Minibinder against a Streptomyces VbhA-type antitoxin: the interface, swap by swap

The surface to cover here is one face of a long target helix plus the two chain ends beside it. On the helix, W15 and V18 offer grease, D21 a negative charge, and R28 and R29 a positive patch. The N-terminal stretch around I3, D4 and L5 lies at one side, L65 to V68 at another, and Y44 borders W15. The target is the antitoxin VbhA domain-containing protein from Streptomyces. Everything said here about structure and binding is computed; none of it was measured at the bench.

Target sequence: MRIDLTDERLNALHWAAVAIDLKASRERRDMPLTSDELAVHERYQANARSHGFTDADVRDYHAQLTAV

The binder is a 93-residue helical minibinder. Its helix 3 lies along the target's N-terminal stretch and reaches L65, while helix 4 runs along the W15-to-R29 face. Each design below is compared with the baseline, meaning the best design so far.

Starting binder sequence: SLELVKKELRELAEFVKKYLKKVKDPKEKKVVEEILKIIEEALKNDPSFLEQFERLSNAIQKNRKGASQEMKDFLTDVLSLLGKIFFNFKALQ

1. The first design is E54Y/F87Y. In the baseline, binder E54 (helix 3) H-bonds to the backbone of target L5 and T6 and packs on L5, despite sitting near the like-charged D4. Binder F87 (helix 4) packs on W15 and Y44. With E54Y/F87Y, binding is predicted to come out far weaker than for the baseline, which stays. Y87 keeps both contacts and adds an H-bond to N47, but Y54 only packs on L5. The lost backbone H-bonds are a plausible cause, though the pair doesn't isolate it.

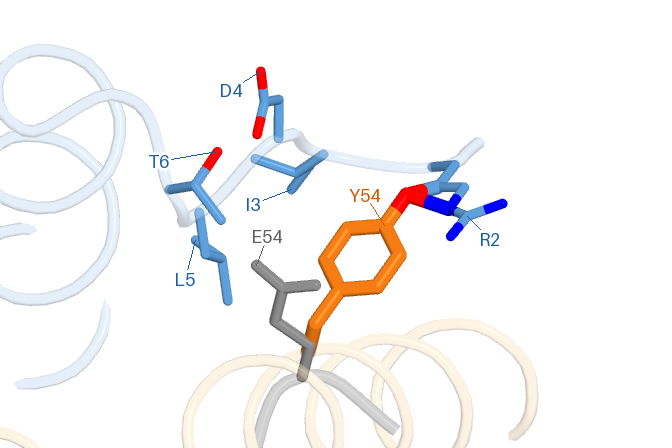
Close-up of E54Y near target R2, I3, D4, L5 and T6, with the old side chain gray, the new one orange and the target's residues blue. Only one of the repeated predictions is pictured each time, with dashes for its possible hydrogen bonds; a bond that most other predictions lack is treated as absent in the text.

2. Next, D73N/D77R, both on helix 4. Binder D73 H-bonds to S25, forms a salt bridge with R28 and packs on R29; D77 has its own salt bridge with R29. My log for D73N/D77R reads: binder predicted to be much looser than the baseline, so neither swap is kept. The model finds no reliable placement for this design, so there are no new contacts to read. The likely problem is charge: N73 is neutral, and R77 would bring a positive charge to an arginine patch.

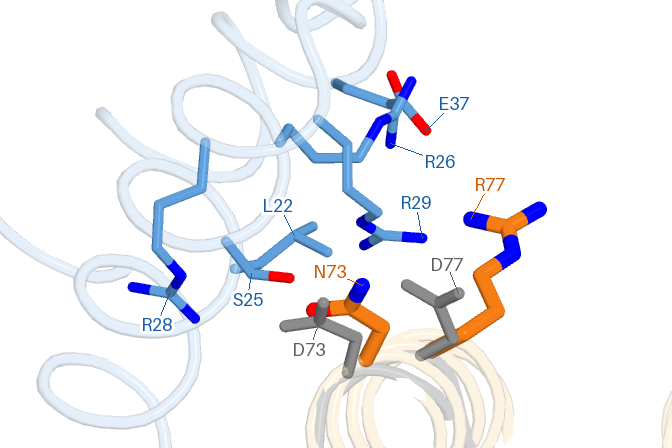
Close-up of D73N and D77R laid onto the earlier design's pose, near target S25, R28 and R29.

3. S57V/L82Y changes one residue on each helix. Binder S57 packs on I3, and L82 packs on W15. The sequence containing S57V/L82Y is predicted to bind the target more loosely, a plain step down, and the baseline holds. V57 keeps I3 and adds W15, but Y82 has no lasting target contact and L50 lets go of L5. My guess is that the bulkier, more polar tyrosine fits poorly where leucine was.

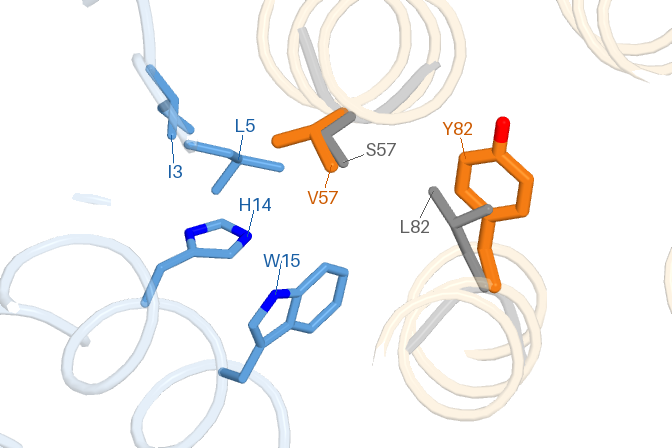
Close-up of S57V and L82Y near target I3, L5, H14 and W15.

4. D77Q/L79P stays on helix 4. D77 holds the salt bridge with R29, and L79 packs on W15 and V18. D77Q/L79P — predicted call: far worse, and not carried forward. Again the model can't settle on a pose, so the contacts explain nothing directly. Proline is a poor fit inside a helix, which could be enough by itself, but Q77 also gives up the negative charge facing R29.

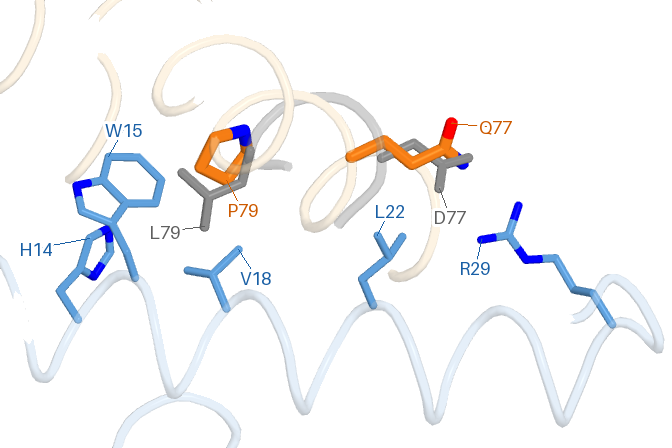
Close-up of L79P and D77Q laid onto the earlier design's pose, near target W15, V18 and R29.

5. K65N/D77N pairs a loop swap with another change at 77. Binder K65 packs on V68 near the target's C-terminal end, and D77 is the partner of R29. The predicted effect of K65N/D77N on binding is strongly detrimental, so the baseline is unchanged. No dependable pose comes back here either. Asparagine is close to aspartate in size but uncharged, so losing the attraction to R29 is a reasonable suspect; N65 may contribute too.

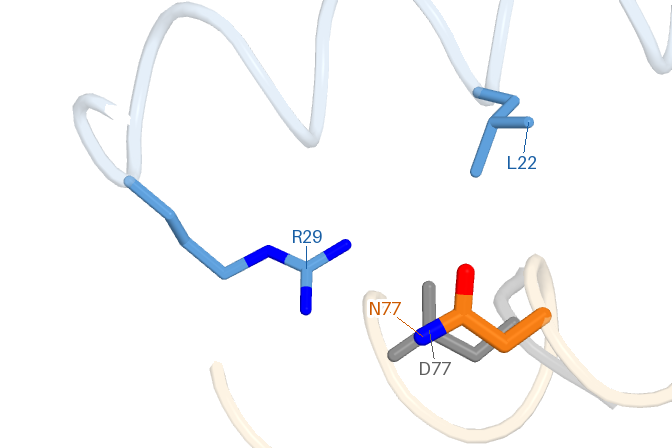
Close-up of D77N laid onto the earlier design's pose, near target L22 and R29.

6. L79F/K84P goes back to position 79. L79 packs on W15 and V18, while K84, also on helix 4, only grazes Y44. In this model, L79F/K84P appears to leave the binder worse at binding the target, and it is dropped. F79 touches I3, H14 and V18 but no longer W15, P84 still just grazes Y44, and L50 loses L5. The larger ring may disturb the packing, although a proline in the helix could equally be to blame.

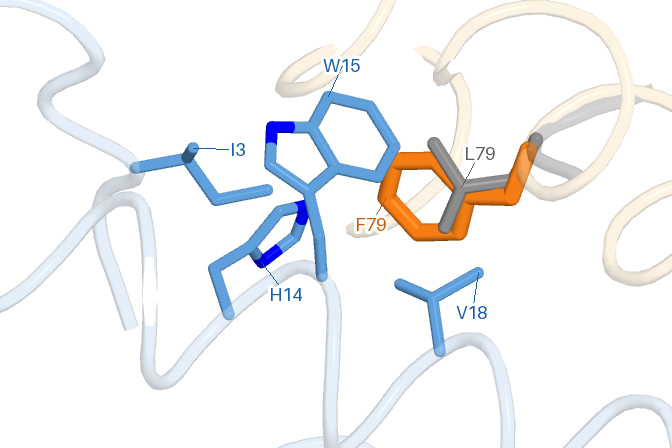
Close-up of L79F near target I3, H14, W15 and V18.

7. R64S/S80L touches both helices. Binder R64 makes a salt bridge with D21, and the small S80 packs on L22. With R64S/S80L, binding is predicted to be far weaker than the baseline's, which stays in place. S64 has no stable contact. L80 reaches L22, E37 and V40, and the whole binder shifts: D73 now pairs with R29 and D77 with R26, while E54 loses its H-bond to the backbone of L5. A bulky leucine in a small residue's place could cause that shift.

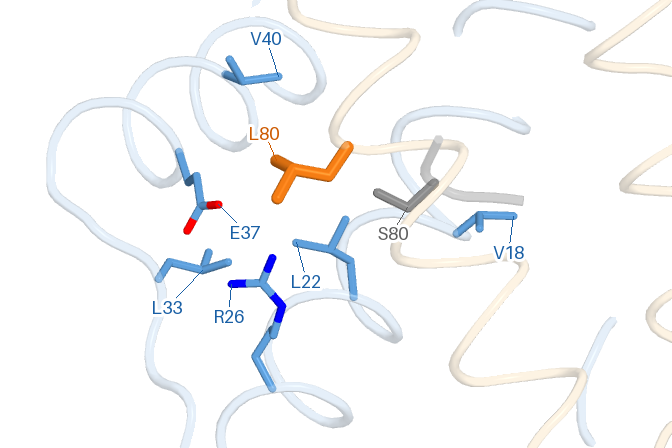
Close-up of S80L near target L22, E37 and V40.

8. S80V/G83A makes two small changes on helix 4. S80 packs on L22, and G83 sits at the edge of W15 and Y44 with little real contact. The log on S80V/G83A: binder predicted to be much looser than the baseline, so it goes no further. There is no trustworthy pose, so the contacts don't say why. Both swaps add bulk at a close approach, which may be the trouble.

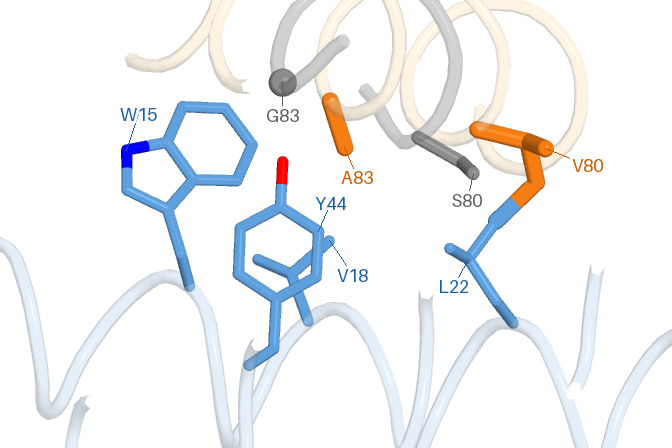
Close-up of G83A and S80V near target W15, V18, L22 and Y44.

9. E54Q/K72F returns to position 54. E54 has its backbone H-bonds to L5 and T6, and K72 (helix 4) merely brushes V68. The sequence containing E54Q/K72F is predicted to bind more loosely, though not drastically so, and the baseline stands. Q54 H-bonds to the backbone of I3 and L5, and F72 packs on D21 and T66. However, T76 loses its H-bond to D21, perhaps because the big phenylalanine now crowds that aspartate.

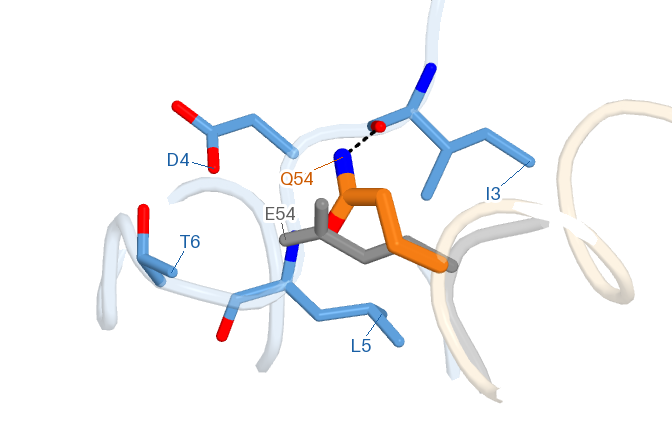
Close-up of E54Q near target I3, D4, L5 and T6.

10. E54K/R64A changes two charged residues on helix 3. E54 H-bonds to the backbone of L5 and T6, and R64 pairs with D21. E54K/R64A — predicted call: far worse, so neither swap is kept. The model gives no firm pose. A64 can't form a salt bridge with D21, which probably costs something, but K54's share can't be separated.

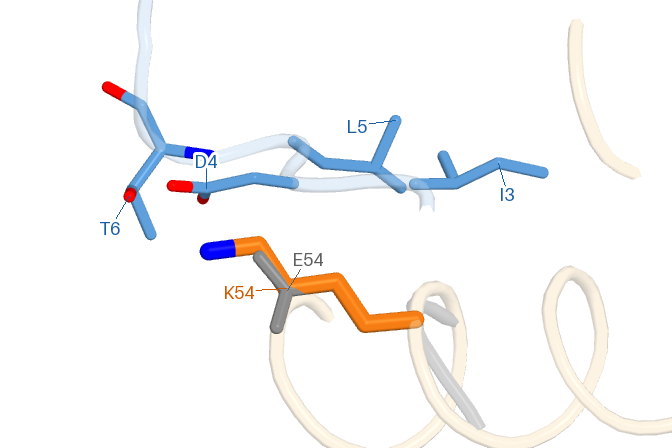
Close-up of E54K laid onto the earlier design's pose, near target I3, D4, L5 and T6.

11. F86M/F87V replaces two neighboring aromatics. F86 packs on L5, N11 and W15; F87 packs on W15 and Y44. The predicted effect of F86M/F87V on binding is strongly detrimental, and the baseline remains. M86 loses N11, V87 loses W15, and both S57 and N58 come away from I3. Less aromatic surface beside W15 is a likely factor, with the two swaps inseparable.

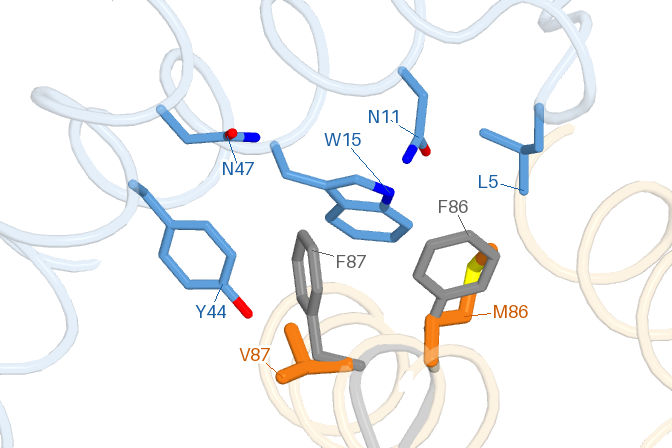
Close-up of F86M and F87V near target L5, N11, W15 and Y44.

12. T76Q/S80R enlarges two helix 4 residues. T76 H-bonds to D21 and packs on D21 and L22; S80 packs on L22. In this model, T76Q/S80R appears to leave the binder much worse at binding the target, so it is set aside. No clear pose emerges. Two longer side chains are probably hard to fit where small ones sit close to L22.

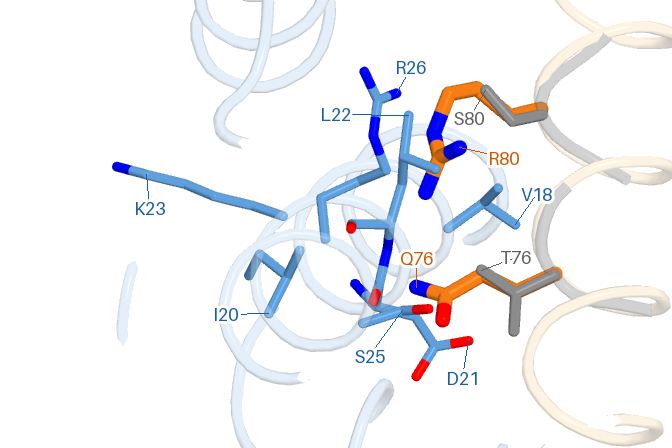
Close-up of T76Q and S80R laid onto the earlier design's pose, near target D21, L22 and S25.

13. Q69T/G83K follows. Q69, early in helix 4, just reaches R28, and G83 lies at the fringe of W15 and Y44. With Q69T/G83K, predicted binding is far weaker than for the baseline, which is retained. T69 makes no lasting contact. K83 does pack on W15 and Y44, but L79 loses W15 and Q61 loses its H-bond to the backbone of L65. Lysine's bulk in a glycine position may be displacing better packing.

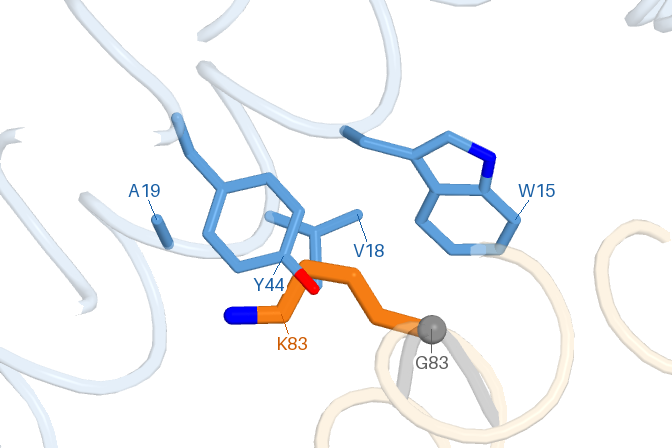
Close-up of G83K near target W15, V18, A19 and Y44.

14. L50A/F87L trims one residue per helix. L50 packs on L5 and T6, and F87 on W15 and Y44. The log on L50A/F87L: binder predicted to be far looser than the baseline, and not adopted. A50 hardly reaches T6, while L87 packs on R43 and Y44 but not W15. S57 and N58 also leave I3, and E54 loses the backbone of L5. The small alanine probably leaves L5 poorly covered.

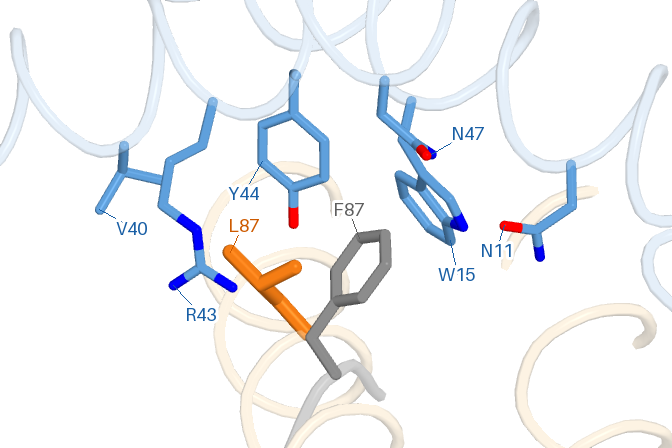
Close-up of F87L near target W15, R43 and Y44.

15. K65F/F86M revisits two positions. K65 packs on V68; F86 packs on L5, N11 and W15. The sequence containing K65F/F86M is predicted to bind the target much more loosely, so the baseline carries on. F65 still packs on V68, and M86 keeps L5 and W15 but not N11. L50 loses L5, and S57 and N58 lose I3. Losing the aromatic ring at 86 is a fair suspect, without proof.

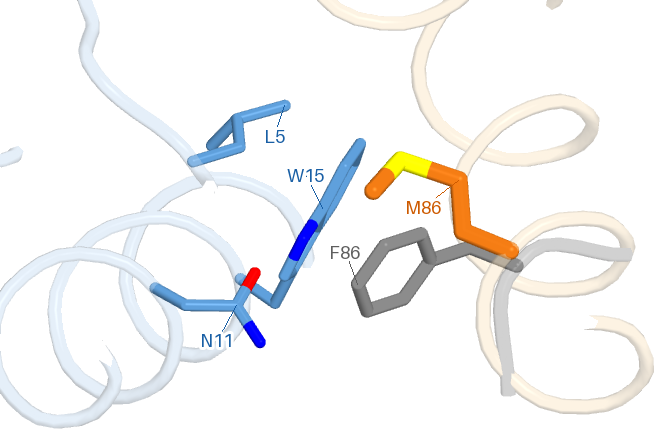
Close-up of F86M near target L5, N11 and W15.

16. L50F/E54D stays on helix 3. L50 packs on L5 and T6, and E54 H-bonds to their backbone. L50F/E54D — predicted call: far worse, and not kept. F50 finds no stable contact. D54 forms a salt bridge with R2 but gives up the backbone H-bonds, and Q61 loses its own to L65. Aspartate is shorter than glutamate, so it may simply not serve the same spot.

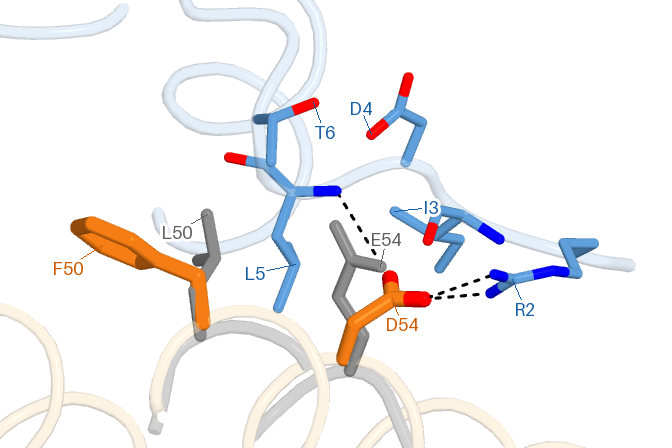
Close-up of E54D and L50F near target R2, I3, D4, L5 and T6.

17. Q69R/S80A is on helix 4. Q69 only just reaches R28, and S80 packs on L22. The predicted effect of Q69R/S80A on binding is about neutral, so the baseline isn't replaced. R69 packs on R28 despite the like charges, and A80 still packs on L22. Alanine is as compact as serine, which fits with the contact surviving.

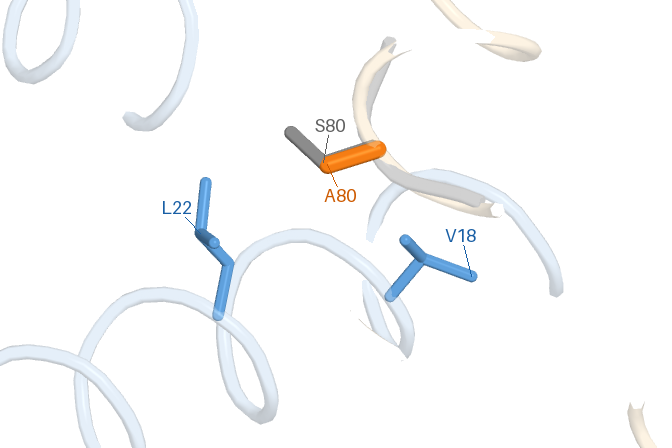
Close-up of S80A near target V18 and L22.

18. S57V/Q61I puts two greasy residues on helix 3. S57 packs on I3, while Q61 H-bonds to the backbone of L65 and packs on its side chain. In this model, S57V/Q61I appears to leave the binder better at binding the target, and it becomes the new baseline. V57 packs on I3 and W15, and I61 on M1 and L65. N58 also reaches R2, and R64 H-bonds to the backbone of T66. Nonpolar side chains suit these nonpolar neighbors, though the pair shares the credit.

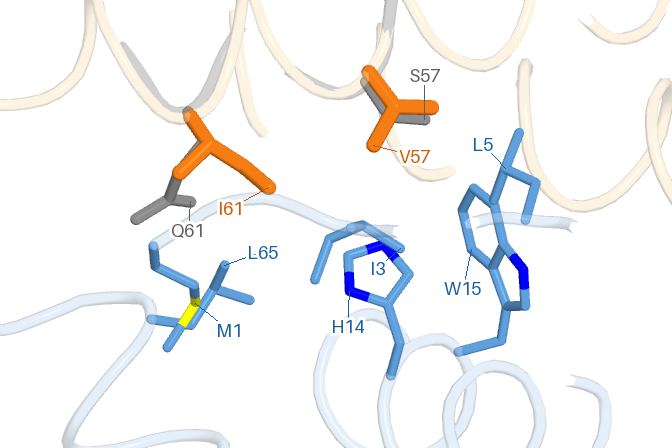
Close-up of Q61I and S57V near target M1, I3, W15 and L65.

19. L79S/F87D is built on that new baseline, keeping V57 and I61. L79 packs on W15 and V18, and F87 on W15 and Y44. With L79S/F87D, binding is predicted to come out stronger than for the baseline, so both swaps are carried forward. S79 keeps V18, and D87 H-bonds to Y44 as well as packing on it. I61 gains H14 and K90 gains a salt bridge with E8, while R64 loses D21. The new polar contacts may outweigh the lost W15 packing, but neither swap is isolated.

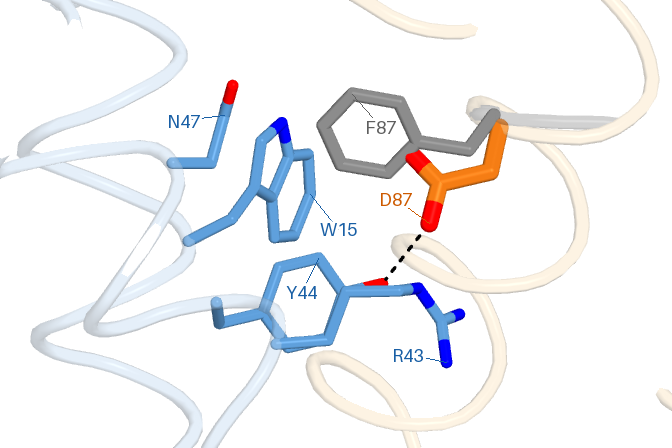
Close-up of F87D near target W15, R43, Y44 and N47.

That last design, with S57V, Q61I, L79S and F87D together, is the best overall, and it is predicted to bind far better than the start.

Final binder sequence: SLELVKKELRELAEFVKKYLKKVKDPKEKKVVEEILKIIEEALKNDPSFLEQFERLVNAIIKNRKGASQEMKDFLTDVSSLLGKIFDNFKALQ

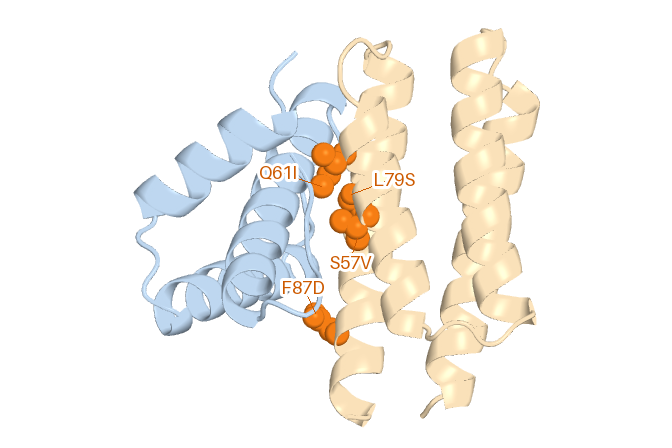
The whole final complex, with the target pale blue, the binder pale orange and the side chains that differ from the start shown as orange spheres.

So what does this target want? On helix 3, the predictions favor leucine at 50 and glutamate at 54, where every replacement tried comes in a losing pair. They also favor nonpolar side chains at 57 and 61, facing I3, W15 and L65. V57 appears in both a losing and a winning pair, so it isn't a guaranteed gain alone.

On helix 4, keep acids at 73 and 77 for R28 and R29; neutral or positive replacements all sit in designs predicted to be far worse. Keep T76 near D21, F86 against L5 and W15, and something small at 80: alanine holds level alongside Q69R, while valine, leucine and arginine all appear in losing pairs. Glycine at 83 also looks worth leaving alone.

Position 87 is the surprise. Tyrosine, valine and leucine all fall in losing pairs, yet aspartate does well beside S79, so contact with W15 there isn't essential. Avoid proline within helix 4, extra bulk at 80 and 83, and positive charge facing the arginines at 77. Since the swaps came in pairs, treat these as leanings of the model and test them singly where you can.